# Fitting a nanobody to arsenate reductase

A tryptophan, set in a loop between two acidic residues, was the landmark of this site on arsenate reductase from Micrococcales. Beside it ran a helix in which charged side chains mingled with glycines and alanines. All structures and binding outcomes here were computed, not measured.

The target sequence: MTTAAAITKPTVLFICQHNAGRSQLGAHLLDVVAPGEFVSTSAGLKPAAEINPVVAESLHELGVDTSAARPRLVTEDDLADADVVVVMKPGLALPGPVAGRLVEWEFPNPEEWDLDGVRGMRDAVAAQVRELAADLTAAR

The starting nanobody: QLQLVESGGGLVQAGGSLRLSCTASGSKEFMGWFRQGPGKEREFVAVIKPGKNNDYYVDSVKGRFTISRDNAKNTLYLQMNSLKSEDTAVYYCAAFFLEEILMVYWGKGTRVTVSS

Co-folded model of the target and the binder:
């Protein structure tokens, strides 16, 4: 049975420390594996100036346009508004409570990784994101 | 076609060591280990690629676990030292292909239990 939730796409917010790698992968890959099904966004606790260029290159290989990807600071409103918050490592000091569902993953920081390493992580994150998307769909 | 077979899991005391193996039926660009603890999501542990300086780890295992690969035997290893109760999980071998982007092939898993 679908209700108001079928009319409104759930918002999924991916969070890591800098919003330059892990959370950018999560958010973009959710759009790749489940196009049109979610409002996918990301933020960080201490945002970097730009998306990690190796991460961006790995996404460009999938045809993903990252030109609008800008790391940004996570806010209390973000946490209150998201239906699902995915933290990409345990123990992140979030600026407030999560109103929706909190999902905790653990992925290493790819900052110093080369493209081959990031490709492996990208595909691992995609597998996890695909499972999340299926779980969220089944819960409706 | 691709088959991944894990072995080496078991019961071990905290502080102990264990070596997991994963035999693949073919050569792959990237291979890695994931784990799923009781009541938890499956999580990334380590990945290895061909070449030098080629292994990457989740922070919680860094310095304790070492991933390695014997290409002649098509075998992936995970040496796990200084084991903690938090390391208790089913460990899965995974393989990734460049030509089949976003395709992850999983092994059946091998159980590791760390007792105090």
């Amino acid at each position: 049975m679908t209700t108001a939730a079928a009319i409104t796409k759930p918002t999924v917010l991916f969070i890591c420390q800098h919003n330059a790698g892990r959370s950018q992968l999560g958010a973009h890959l959710l759009d790749v594996v489940a196009p049109g099904e979610f409002v996918s966004t990301s933020a960080g606790l201490k945002p970097a100036a730009e998306i990690n260029p190796v991460v961006a290159e790995s996404l460009h290989e999938l045809g993903v346009d990252t030109s609008a990807a800008r790391p940004r600071l996570v806010t209390e409103d973000d946490l209150a508004d998201a239906d699902v918050v995915v933290v990409m490592k345990p123990g992140l000091a979030l600026p407030g409570p999560v109103a929706g569902r909190l999902v905790e993953w653990e992925f290493p920081n790819p900052e110093e990784w080369d493209l081959d390493g990031v490709r492996g992580m990208r595909d691992a994150v995609a597998a996890q994101v695909r499972e999340l998307a299926a779980d969220l769909t089944a819960a409706r | 076609q691709l088959q991944l077979v894990e072995s080496g899991g078991g019961l071990v005391q905290a502080g102990g060591s264990l070596r997991l193996s994963c035999t693949a039926s073919g050569s792959k660009e990237f291979m890695g280990w994931f784990r799923q603890g009781p009541g938890k999501e499956r999580e990334f542990v380590a990945v290895i690629k061909p070449g030098k300086n080629n292994d990457y780890y989740v922070d919680s295992v860094k310095g304790r676990f070492t991933i390695s690969r014997d290409n002649a035997k098509n075998t992936l290893y995970l040496q796990m030292n200084s084991l903690k109760s938090e390391d208790t999980a089913v460990y899965y071998c995974a393989a990734f292909f460049l030509e089949e982007i976003l395709m992850v092939y999983w092994g059946k898993g091998t159980r590791v239990t760390v007792s105090s």

Numbering ran sequentially along each chain, without an antibody scheme. Each trial made replacements in the parent sequence, meaning the best binder up to that point.

## 1. F96L and F97I

The binder with F96L and F97I was predicted to outbind the parent sequence by a wide margin. Its Phe96 had rested on target Asp123 and Ala124, whereas Leu96 met Asp123, Ala126 and Ala127. Position 97 made no steady contact before or after.

The whole nanobody shifted, bringing its Phe30 against target Asp123 and its Phe34 against Ala127, while losing contacts that included a hydrogen bond to target Asp114. The smaller leucine may have settled better against the helix, but neither replacement was tested alone. Both were carried forward.

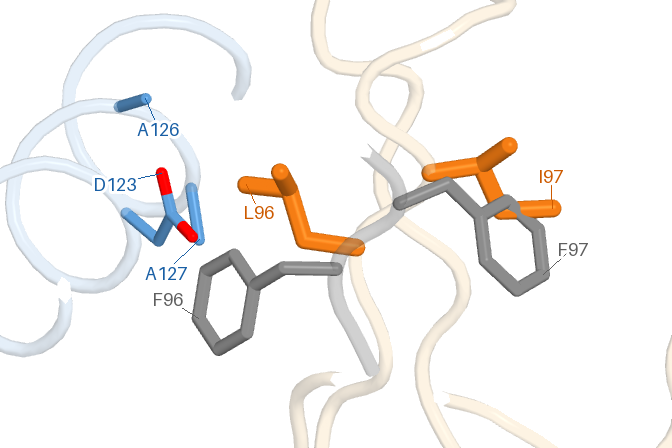
F96L and F97I, with old side chains in gray, new ones in orange, and target Asp123, Ala126 and Ala127 in blue. The close-ups each come from a single predicted structure, whose polar contacts are dashed; the text follows the consensus of the predictions, so the two can differ.

## 2. L98S

In the prediction, L98S seemed strongly unfavorable to binding. The leucine had only grazed target Arg122 and Asp123, and serine kept no steady contact. Nearby, binder Leu96 lost target Ala126 and Ala127, and binder Val104 lost Arg130, so Leu98 may have been bracing its own loop.

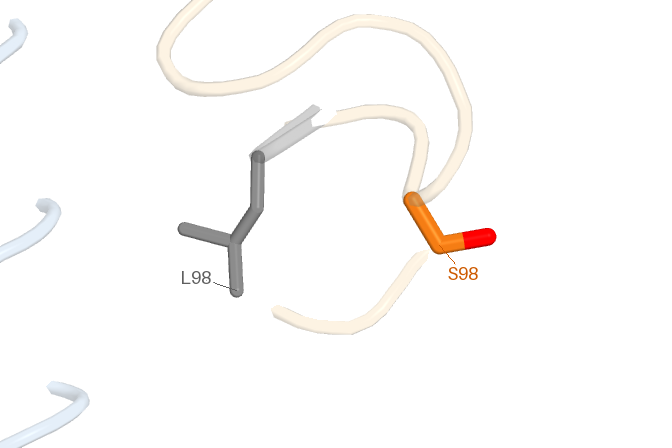
L98S, with no target residue close enough to draw.

## 3. V104F

The model suggested that V104F left affinity far lower than before. Valine had fitted against target Ala127 and Arg130, but with phenylalanine the binder could not be placed reliably. The ring was probably too large to sit so near the helix.

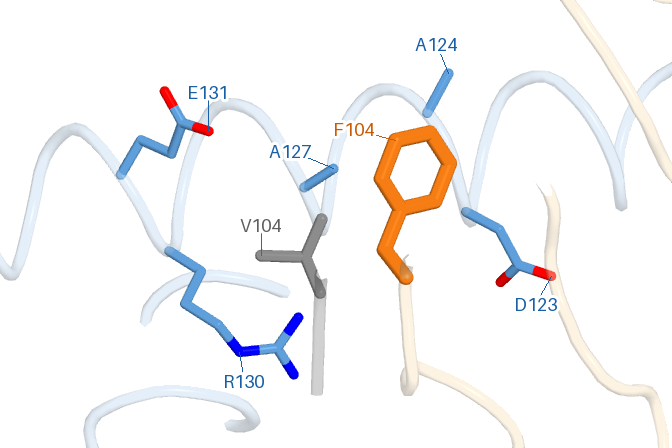
V104F beside target Asp123, Ala124, Ala127, Arg130 and Glu131.

## 4. E100I and V104F

Predicted affinity after E100I and V104F was sharply reduced. Binder Glu100 had brushed target Arg130, which also lay against binder Val104, and the double variant had no dependable placement. Since V104F alone had been damaging, this said little about E100I.

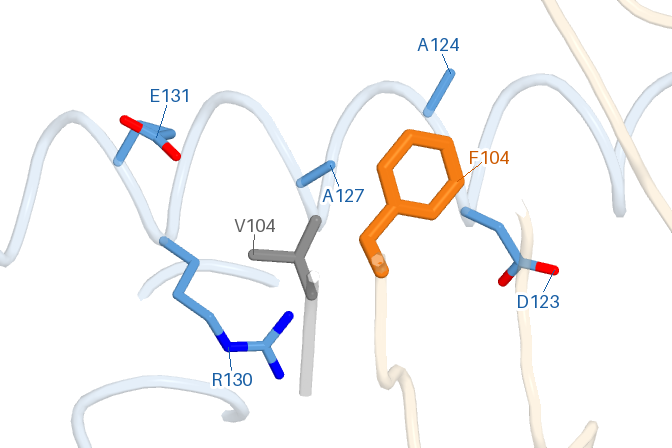
V104F in the double variant, near target Ala127, Arg130 and Glu131.

## 5. E99G

The binder with E99G was predicted to fall far short of the parent sequence. Its Glu99 had no steady partner on the target, so contacts did not explain why the placement became uncertain. Glycine may have made the loop too flexible.

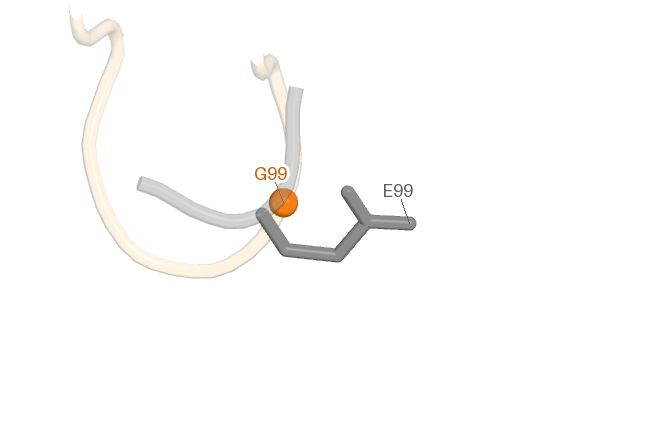
E99G, with no target residue within drawing range.

## 6. E100I

Placed alone in the parent sequence, E100I appeared highly unfavorable to modelled binding. A light touch on target Arg130 gave way to a complex with no clear arrangement. Perhaps glutamate's negative charge suited the nearby arginine, or the position was too exposed for a hydrophobic side chain.

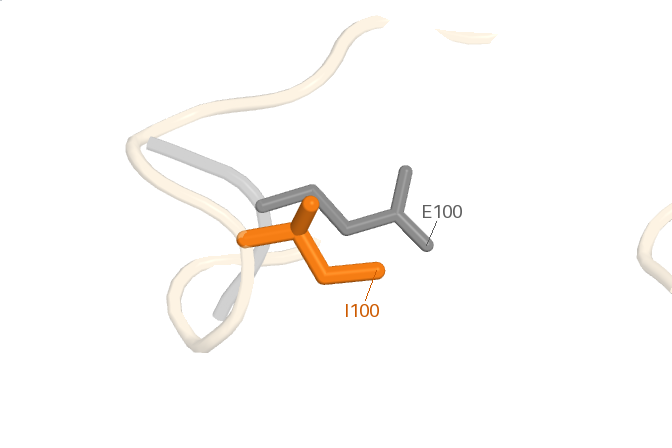
E100I, with no target residue near enough to appear.

## 7. M103E

According to the model, M103E left affinity much lower. Methionine had made only glancing contact with target Arg130. We might have expected glutamate to pair with that arginine, yet no convincing complex emerged. The methionine may instead have helped shape the binder's loop.

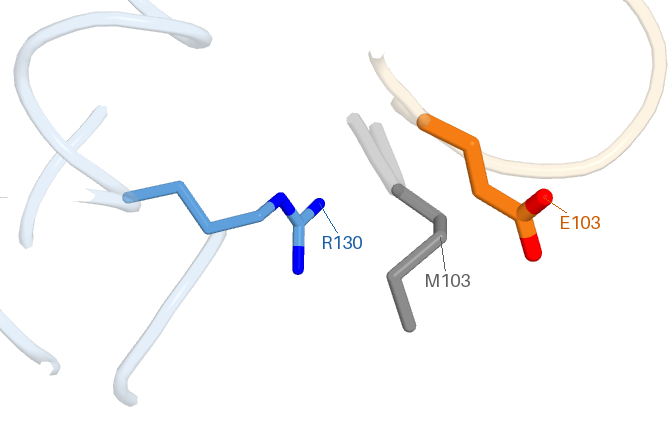
M103E beside target Arg130.

## 8. K49H

Computed affinity after K49H was essentially unchanged. Lysine had lain against target Asp116, and histidine leaned on Arg119 instead, apparently an even trade. The parent sequence kept its lysine.

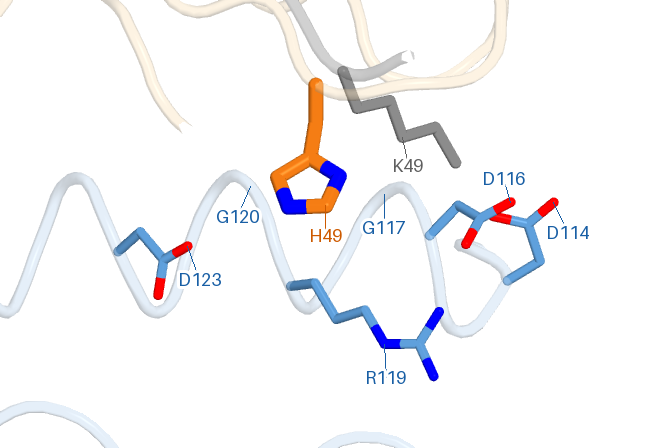
K49H among target Asp114, Asp116, Gly117 and Arg119.

## 9. V104L

The binder with V104L was expected to underperform the parent sequence badly. Valine's fit against target Ala127 and Arg130 was replaced by an unsettled binding geometry. Leucine was also hydrophobic and just one carbon larger, which suggested a tight limit on size or shape here.

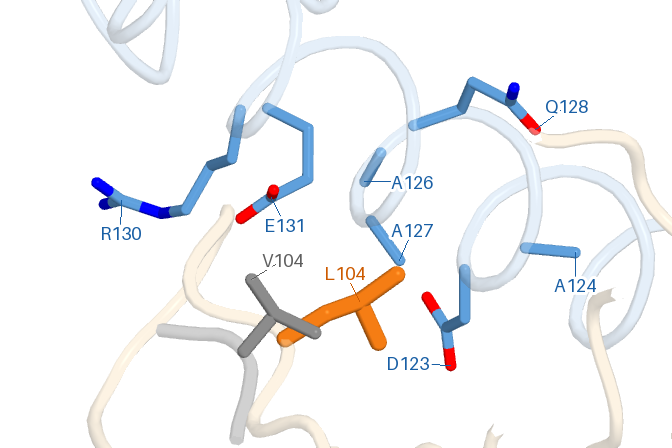
V104L laid onto the parent's pose, near target Ala126, Ala127 and Arg130.

## 10. Y56N

In the parent sequence, Y56N seemed favorable to predicted binding. Tyrosine had touched the target's landmark Trp113 along with Gly117, while asparagine touched only Trp113. Losing a contact did not explain the gain, although a compact polar side chain may have been easier to accommodate beside this loop. Y56N was carried forward.

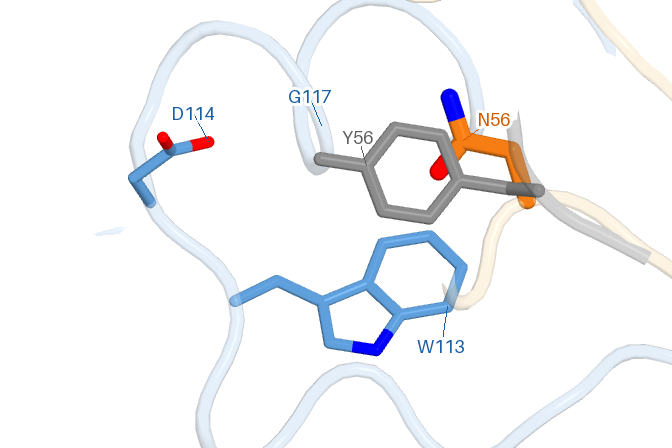
Y56N beside target Trp113, Asp114 and Gly117.

## 11. F30K and D55F

The model indicated that F30K with D55F left affinity far below its previous level. Binder Phe30 had covered target Asp123 and Ala124, and binder Asp55 had skimmed Pro108 and Trp113. The variant found no reliable position. Losing the ring against the helix was a plausible cause, but the two effects could not be separated.

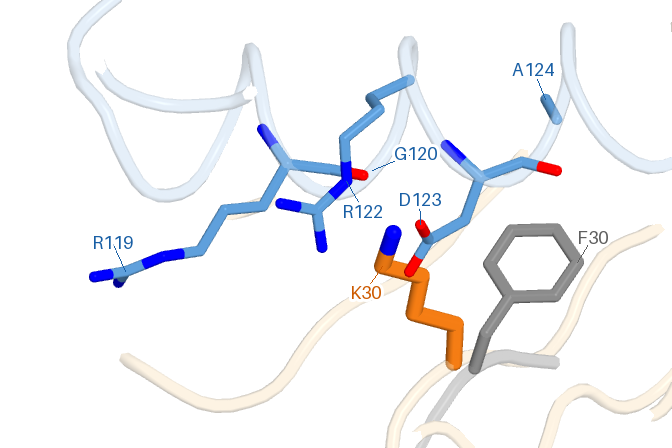
F30K laid onto the parent's pose, near target Gly120, Asp123 and Ala124.

## 12. V47T

Modelled affinity after V47T was greatly reduced. Valine had sat against target Gly120, whereas threonine made no lasting contact, and the binder shifted. With the two side chains so alike in shape, the likely difficulty was a hydroxyl facing the glycine without a good hydrogen-bond partner.

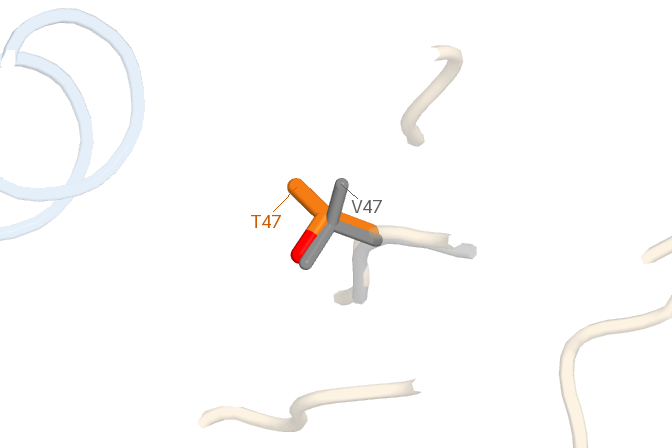
V47T, with no target residue close enough to show.

## 13. L98D

The binder with L98D was predicted to trail the parent sequence by a long way. Leucine had lightly touched target Leu62, Arg122 and Asp123, and aspartate left the docking uncertain. Repulsion from Asp123 may have contributed, but neutral serine had also fared poorly, so loss of hydrophobic bulk better fitted both results.

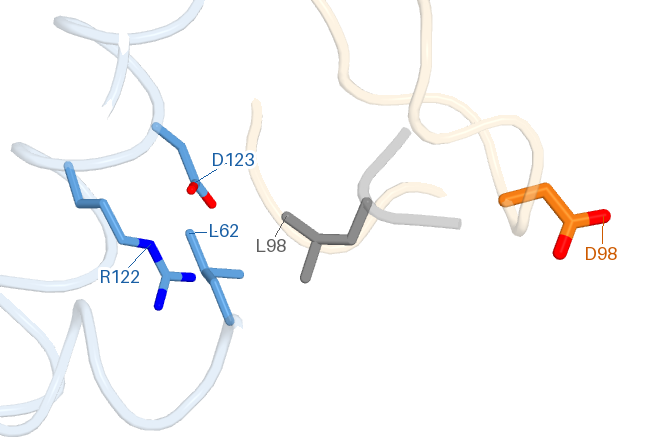
L98D laid onto the parent's pose, with target Leu62, Arg122 and Asp123.

## 14. L96Y

L96Y appeared very unfavorable to computed binding. Leucine had nestled among target Asp123, Ala126 and Ala127, while tyrosine yielded no trustworthy complex. This was consistent with the first trial, where an aromatic ring at this position also belonged to the poorer design.

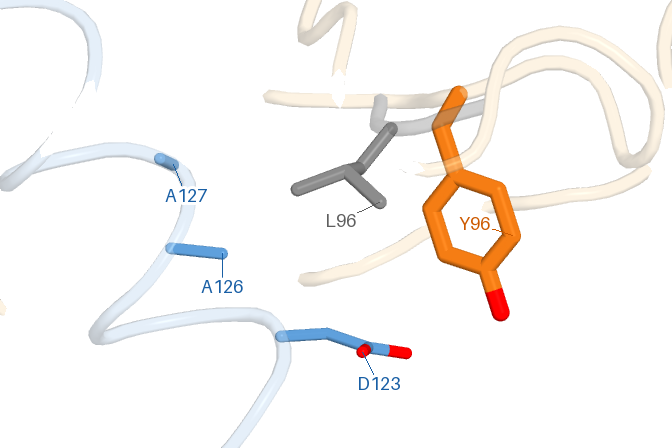
L96Y laid onto the parent's pose, with target Asp123, Ala126 and Ala127.

## 15. K49S

The model suggested that K49S left affinity higher than before. In this parent sequence, lysine had formed a salt bridge with target Asp114 and touched Gly117. Serine instead lay against target Asp116 and hydrogen-bonded to it, and binder Asn54 gained a hydrogen bond to the same aspartate.

A short hydroxyl side chain may have allowed a closer polar fit than either lysine or histidine, enough to repay the lost salt bridge. K49S was carried forward.

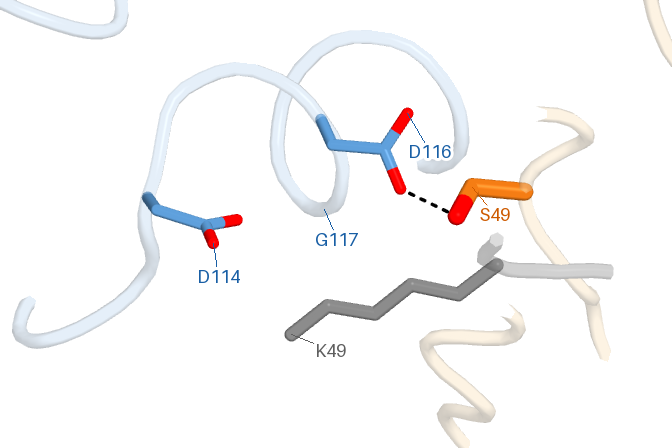
K49S beside target Asp114, Asp116 and Gly117.

## 16. N56Y and V104F

Expected affinity after N56Y and V104F was steeply reduced. The restored tyrosine kept target Trp113 and regained Gly117. Binder Phe104 met target Asp123, Ala126 and Ala127 but lacked valine's contact with Arg130.

Meanwhile, binder Leu96 lost target Ala127, binder Asn54 lost Gly117, and binder Ile101 lost its backbone hydrogen bond to Arg130. A new salt bridge from binder Arg42 to target Glu131 evidently did not compensate. The phenylalanine may have crowded its neighbors, though earlier trials had argued against both replacements.

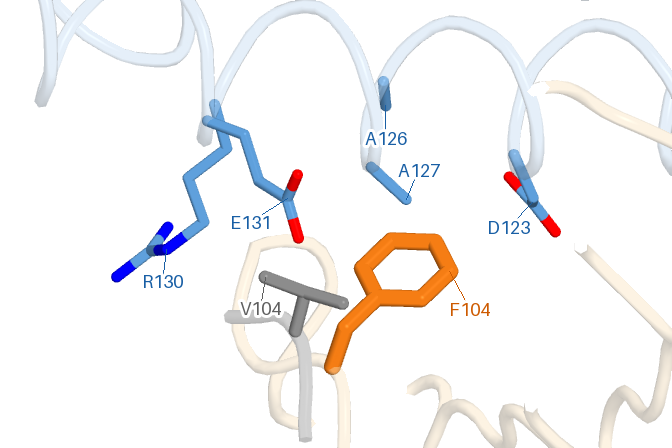
V104F among target Asp123, Ala126, Ala127, Arg130 and Glu131.

## 17. E100I and V104F

The binder with E100I and V104F, now built on the updated parent sequence, was predicted to underperform it severely. Its Glu100 had again lain lightly on target Arg130, and its Val104 on Ala127 and Arg130. The variant could not be positioned with confidence, so the gains at binder positions 49 and 56 had not rescued this pair.

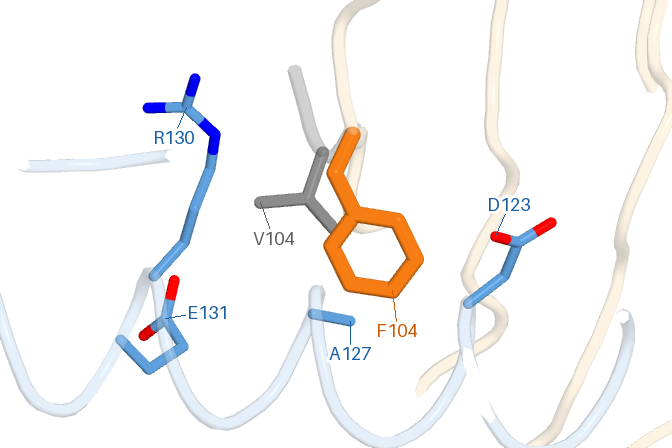
V104F laid onto the parent's pose, with target Asp123, Ala127, Arg130 and Glu131.

## What the target wanted

The best design carried F96L, F97I, Y56N and K49S. It was predicted to bind far better than the starting nanobody, with a confidently modelled interface.

Its sequence: QLQLVESGGGLVQAGGSLRLSCTASGSKEFMGWFRQGPGKEREFVAVISPGKNNDNYVDSVKGRFTISRDNAKNTLYLQMNSLKSEDTAVYYCAALILEEILMVYWGKGTRVTVSS

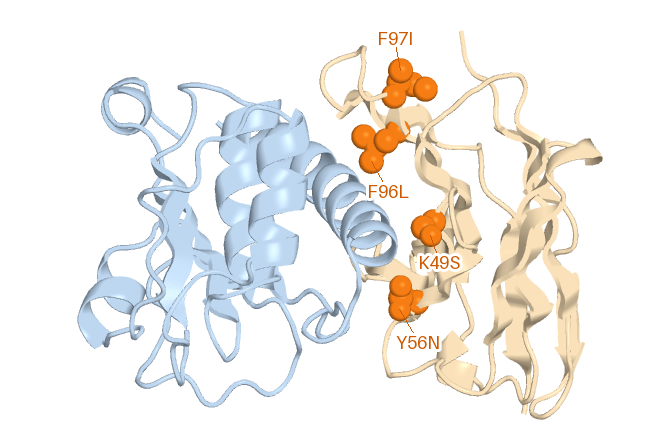
The final complex, with the target in pale blue, the binder in pale orange, and side chains that differed from the start as orange spheres.

Along the target helix, the predictions favored hydrophobic side chains of closely matched size: binder Val47 on Gly120, Phe30 on Asp123 and Ala124, Leu96 on Asp123, Ala126 and Ala127, and Val104 on Ala127 and Arg130. Binder Leu102, never varied, reached target Val32, Val33 and Leu62, while the backbone at binder positions 101 and 102 hydrogen-bonded to target Arg130.

Around the tryptophan and its acidic neighbors, they favored small polar residues, with binder Asn56 against target Trp113 and binder Ser49 bonded to Asp116. Binder Lys52 and Asn54 added polar links to target Asp114 and Asp116.

The predictions argued against enlarging binder Val104, putting tyrosine at 96, or introducing polarity at 47 and 98. They also favored leaving binder Glu99, Glu100 and Met103 alone, since the replacements tried there were costly even though those residues made little or no contact with the target.